The starting design is a 78-residue, three-helix minibinder that rests its second and third helices against its target, a DUF985 domain-containing protein. Every structure and binding verdict here comes from computation, not experiment.

Target sequence: MNTKAKHYIEKLQLKLHPEGGWFREVYRADETISSDHLPKRYGSARCFSTSIYFLLEGVQFSSFHKLKSDEQWHFYDGSPVIIYSINETGILETIKLGNNLADGEMFQTVIKRNTWFAAEIADKNSFALIGCTVAPGFEFDDFELAKRNELLKLYPKFKHIISKLTKT

Starting design: DRLRRRLRRVARRARRVARRFLKANANDPYLVQFAKYFLREFHKMSRNAKTDGDISDAIEYALDFIDYLEESLREQAQ

The two are predicted to dock like this:
Amino acid sequence: MNTKAKHYIEKLQLKLHPEGGWFREVYRADETISSDHLPKRYGSARCFSTSIYFLLEGVQFSSFHKLKSDEQWHFYDGSPVIIYSINETGILETIKLGNNLADGEMFQTVIKRNTWFAAEIADKNSFALIGCTVAPGFEFDDFELAKRNELLKLYPKFKHIISKLTKT
Amino acid sequence: DRLRRRLRRVARRARRVARRFLKANANDPYLVQFAKYFLREFHKMSRNAKTDGDISDAIEYALDFIDYLEESLREQAQ
Repeated sequence: MNTKAKHYIEKLQLKLHPEGGWFREVYRADETISSDHLPKRYGSARCFSTSIYFLLEGVQFSSFHKLKSDEQWHFYDGSPVIIYSINETGILETIKLGNNLADGEMFQTVIKRNTWFAAEIADKNSFALIGCTVAPGFEFDDFELAKRNELLKLYPKFKHIISKLTKT
Repeated sequence: DRLRRRLRRVARRARRVARRFLKANANDPYLVQFAKYFLREFHKMSRNAKTDGDISDAIEYALDFIDYLEESLREQAQ
């Protein structure tokens, strides 16, 4: 494991993330919005927002998944992160999250709701530390993990990236 | 038959490991929600599985879940 990645995991008290990598939820708002005042796609109340640290090291990746809410990603340190998204019209887009603006990297980006997306780090000998913020706050009822065969049926022309960045 | 017997064995193991994980992470709402989300999705896959391919997909899904839970428990114990 990269020495700096190990330092961050220890000092930030990160835990293994179920979709890949390491994380810790550092903020969950204590005020909520009732479901009557949220878009109908939410089946229950949500807090105002949640934030996590997220770390990918080496060959770890964030598997393709979809959220009912927008998610903001903020680059903190390490390798550039490549985010792959398949929007509702079936277009594959890529974003490089990082600090080299001259190379077209972005410090931050928003992944829009109802978008299949995955991520990996550009340098497999390194790590990336990121902040992720979701508003309304994250609940697993808003989360859908891709199943490889189902996503391949929807987007067969993206077979290589879907196969690479799904676990099953 | 053989695949469904294996699915039932993997399901029992998944529930057993999930109970340990939930006990160990009772104060982490994110991880509690994740374990509950996984079990709901696995149950749906198992109930809806019709072909040998469907059964194999459900087994693989559950094995990946078990691998995560056990690795997470080991990491937390150090």

On helix 2, Y30, F34 and Y37 gather around the target's F140, while R40 and E41 form salt bridges with its D141 and K147. Helix 3 lays Y68 along target residues L16 to P18. Each candidate modifies the incumbent, the best design so far.

The first candidate combines Y61Q and Y68W on helix 3. Y61 grazes target T168, while Y68 hydrogen-bonds to the backbone of target L16. The pair weakens predicted affinity and is dropped. Q61 stays marginal, and W68 moves its bond to the target's H17 backbone, leaving L16. The larger ring may fit this stretch poorly.

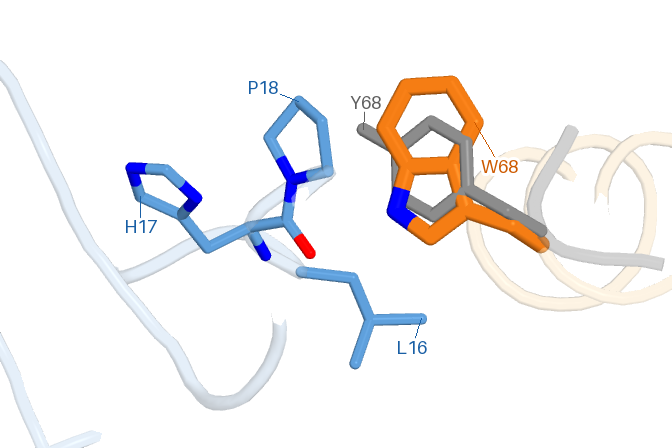
Y68W beside target L16, H17 and P18, with the old side chain gray, the new one orange and target residues blue. Each close-up shows one of several predicted models, with close polar atoms joined by dashes; a bond that most other predictions lack is treated as absent in the text.

Next come Y37W and L69M. Y37 touches target F140 and F143 and bonds to the L145 backbone; L69, on helix 3, has no lasting contact. For modelled binding, the pair is strongly beneficial and becomes the incumbent. W37 keeps both phenylalanines and bonds to the F140 backbone instead, while M69 stays clear of the target. Tryptophan's broad face probably suits this aromatic patch, though neither substitution is tested alone.

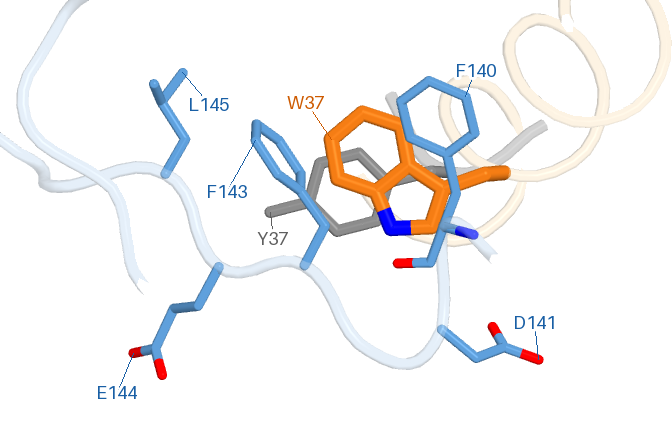
Y37W with target F140, F143 and L145.

Y30Q and F34Y both alter helix 2. Y30 hydrogen-bonds to target H17 and nestles among F23, E25, F138 and F140; F34 meets target P18 and F140. Against the incumbent, the computed outcome is sharply negative. Y34 keeps its partners, but Q30 loses H17, F138 and F140 while gaining a bond to target R28. That bond seems a poor trade for a well-surrounded ring.

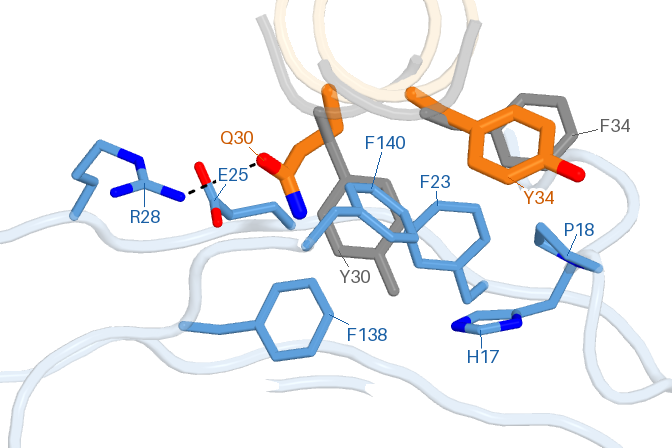
Y30Q and F34Y with target H17, P18, F23, R28 and F140.

N25A and Q33V follow. N25, on helix 1, brushes target K15, while Q33, on helix 2, lies against target E139 and F140 and bonds to the latter's backbone. The predicted binding call is a large loss. A25 has no stable contact, and V33 only skims F140. Valine is shorter and its side chain cannot hydrogen-bond, which may explain the drop.

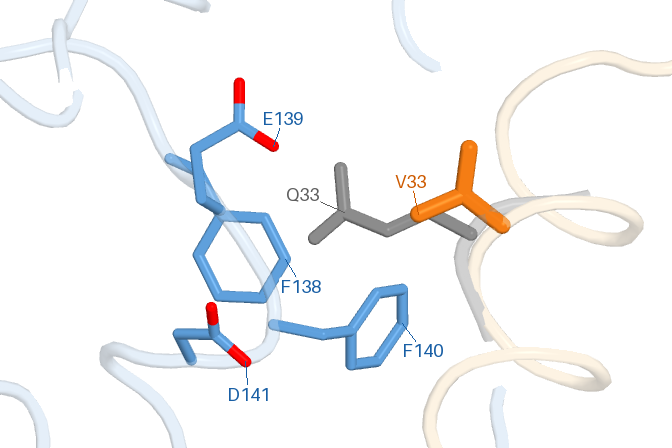
Q33V near target E139 and F140.

Another candidate pairs L31E with Y68W. L31, on helix 2, leans on target F23, and Y68 still spans target L16 to P18. The variant is predicted to be highly detrimental. E31 leaves F23 and hardly reaches target K15, W68 retains only L16, and binder W37 loses its hydrogen bond. A charge beside a hydrophobic ring and extra bulk at 68 could both contribute.

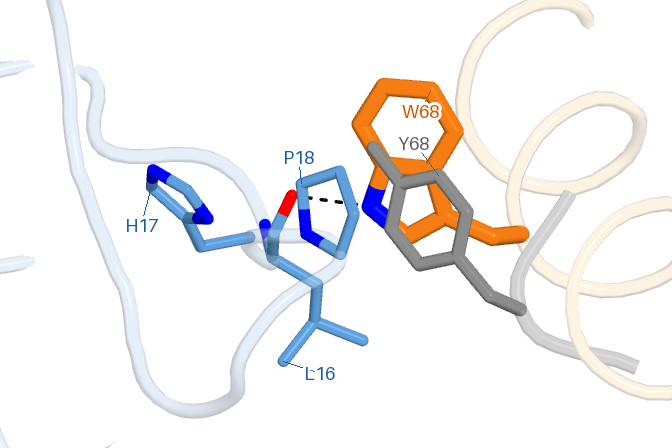
Y68W alongside target L16, H17 and P18.

N25D and Y30L replace the asparagine near target K15 and the tyrosine bonded to target H17. Expected affinity afterward is much reduced. D25 makes no regular contact. L30 keeps target F23, E25, F138 and F140 but loses H17, and binder W37 and D64 lose hydrogen bonds too. Hydrophobic contact alone may be insufficient at 30, although the change at 25 clouds the comparison.

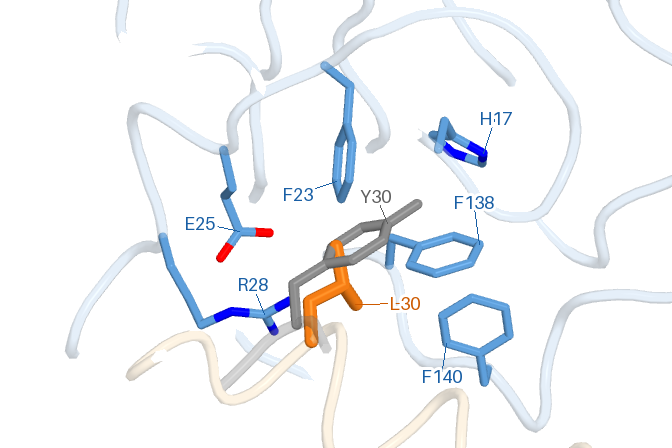
Y30L among target H17, F23, F138 and F140.

Y61F and Y68G change a tyrosine that now has no consistent contact and the one lying along target L16 to P18. The pair improves predicted affinity and is carried forward. F61 only grazes target L145 and T168, and G68 scarcely meets P18. Elsewhere, however, binder F21, F34 and W37 gain contact with target P18, H17 and L145, respectively. Removing the bulky side chain may let the rest of the binder settle closer.

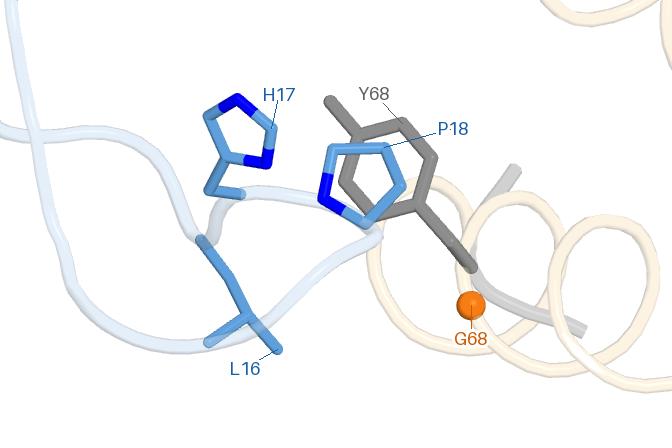
Y68G beside target L16, H17 and P18.

P29Y comes with F65H. P29, at the start of helix 2, has no settled target partner, while F65, on helix 3, touches target E19 and L145. For modelled binding, the combination is beneficial, making it the incumbent. Y29 lies against target R28 and E139 and hydrogen-bonds to E139; H65 gives up L145 but bonds to E19. Polar rings plausibly suit these acidic residues, and the gain comes even as binder Q33 loses its hydrogen bonds.

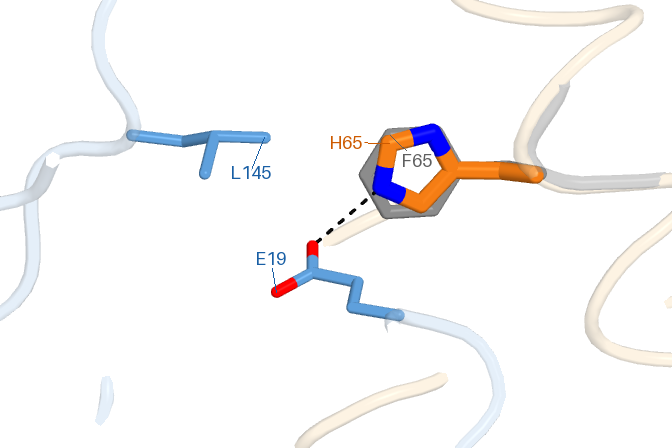
F65H with target E19 and L145.

F34L and E41P return to helix 2, where F34 now touches target H17, P18, E19 and F140, and E41 pairs with target K147. Compared with the incumbent, the computed result is strongly negative. L34 loses E19, P41 loses the salt bridge, and the bridge from binder R40 to target D141 disappears as well. Proline may distort the helix here, but its effect cannot be separated from losing the ring at 34.

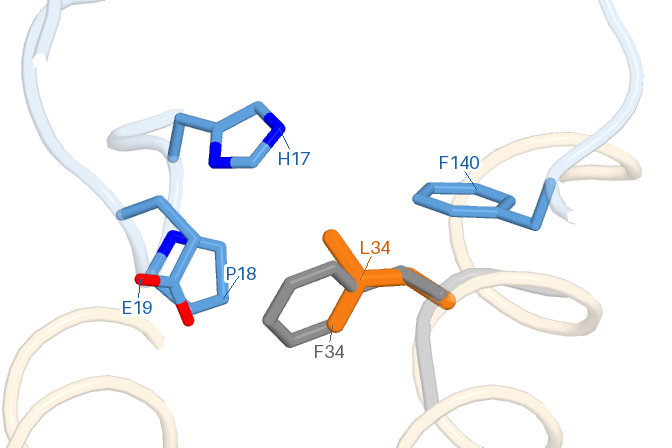
F34L among target H17, P18, E19 and F140.

F61Y and E75Y sit on helix 3. F61 skims target L145 and T168, and E75 rests against target L16 and W22. The predicted call is essentially no change, so the incumbent stays. Both tyrosines keep their predecessors' contacts, suggesting that a ring adds little at 75. Binder E41 loses its salt bridge without an evident net cost.

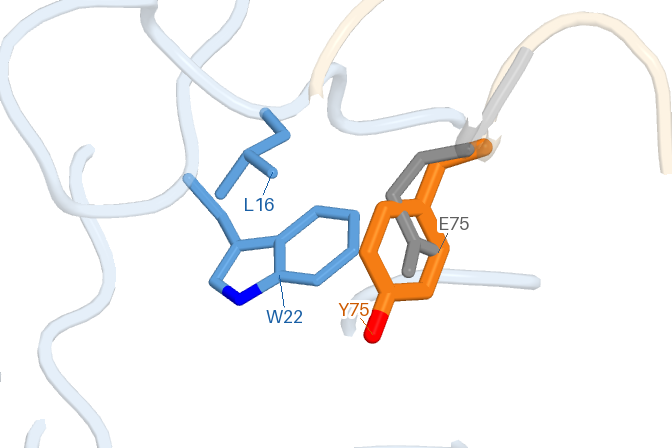
E75Y against target L16 and W22.

M69A and E75Q alter a methionine that now touches target P18 and the same glutamate beside target L16 and W22. The computed verdict is that they are inconsequential, and neither is kept. A69 has only a glancing contact with P18, while Q75 holds both partners. Neither the methionine's length nor the glutamate's charge appears essential.

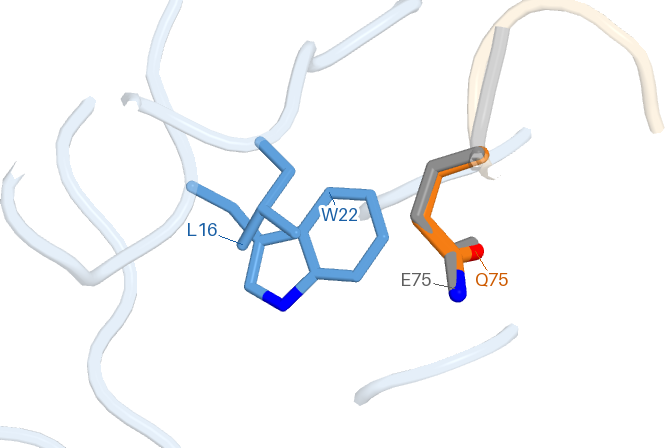
E75Q beside target L16 and W22.

L31F and R40P replace the leucine against target F23 and the arginine paired with target D141. Predicted affinity is about unchanged, leaving the incumbent in place. F31 adds contacts with target K15 and H17, while P40 forfeits the salt bridge. A gain and a loss may cancel, or both may be small.

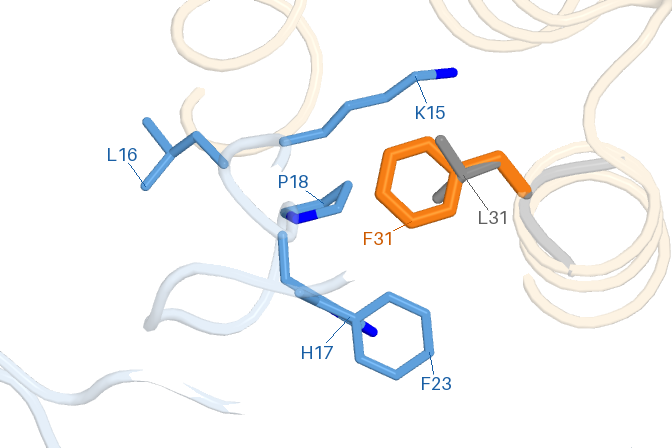
L31F with target K15, H17 and F23.

D57I and E71K remove acidic side chains from helix 3, where D57 brushes target N149 and E71 lies against target L16. The pair leaves expected affinity much as it is and is not adopted. I57 remains at the fringe, and K71 loosens the contact with L16. Both positions seem peripheral.

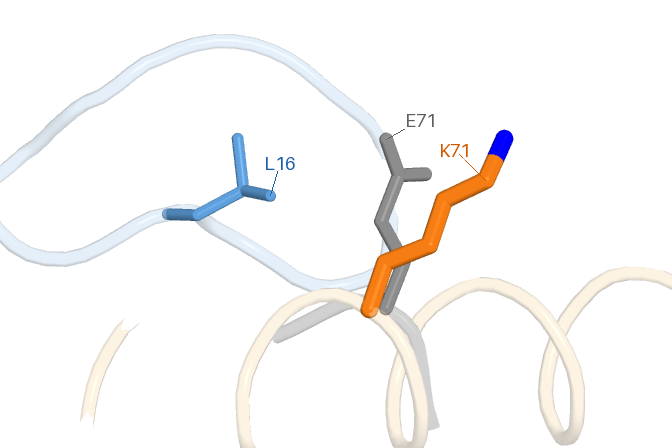
E71K near target L16.

F34D and F61Y change the ring amid target H17, P18, E19 and F140 and the one grazing target L145 and T168. For predicted binding, the pair is very harmful. D34 bonds to H17 and still touches F140, but it loses P18 and puts a negative charge near E19; Y61 brushes only T168. Since F61Y appeared earlier in a neutral candidate, repulsion and lost packing at 34 are the likelier causes.

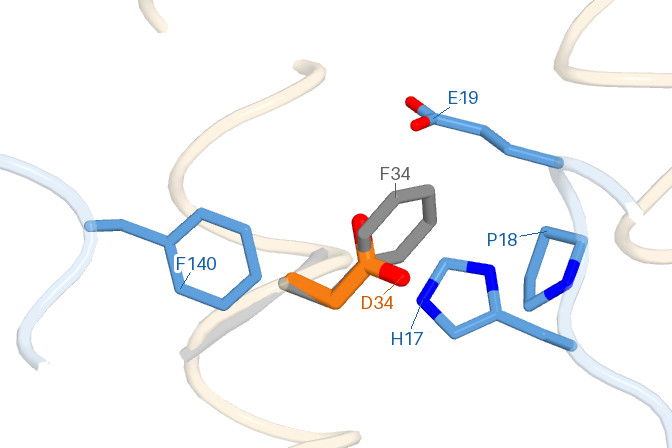
F34D with target H17, P18, E19 and F140.

D57M and F61W revisit two light contacts, D57 with target N149 and F61 with target L145 and T168. Against the incumbent, the computed outcome is flat, and neither is retained. M57 reaches target K147, while W61 stays as loosely engaged as phenylalanine. The contacts do not explain why reaching K147 brings no benefit.

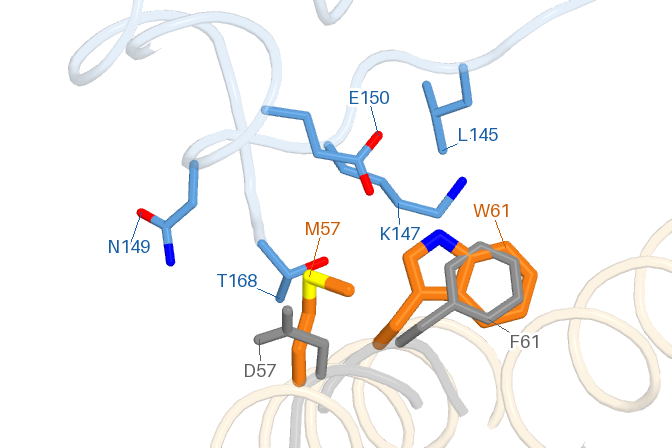
F61W and D57M near target L145, K147, N149 and T168.

The best design overall carries Y37W, L69M, Y61F, Y68G, P29Y and F65H. It is predicted to bind far better than the start, and its interface is modelled with confidence.

Final design: DRLRRRLRRVARRARRVARRFLKANANDYYLVQFAKWFLREFHKMSRNAKTDGDISDAIEFALDHIDGMEESLREQAQ

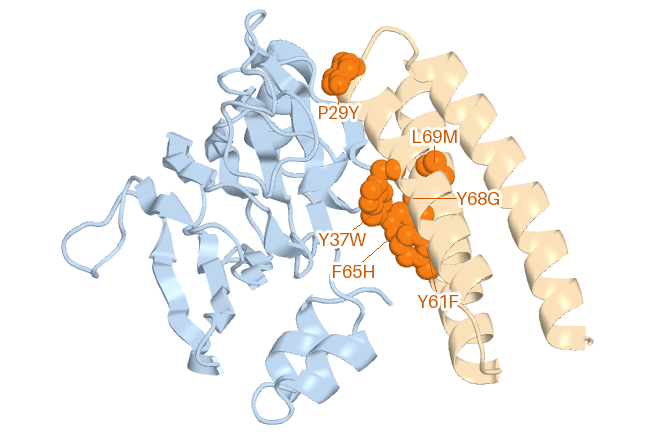
The final complex, with the target pale blue, the binder pale orange and side chains that differ from the start as orange spheres.

For this target, the predictions favor an aromatic core on binder helix 2: tyrosine at 30 to bond with target H17 amid the phenylalanines, phenylalanine at 34 between target P18 and F140, and tryptophan at 37 against target F140 and F143. Around that core, they favor a hydrophobic residue at 31, glutamine at 33, and hydrogen-bonding rings at 29 and 65 facing target E139 and E19. Glycine at 68 appears to leave useful room, while binder positions 57, 61, 69, 71 and 75 tolerate some variety.

The modelled losses argue against giving up the rings at 30 or 34, placing acids at 31 or 34, shortening 33, enlarging 68 or putting proline at 41. Because every substitution came with a partner, these preferences are inferences, best supported at 30, 34 and 68, where several candidates point the same way.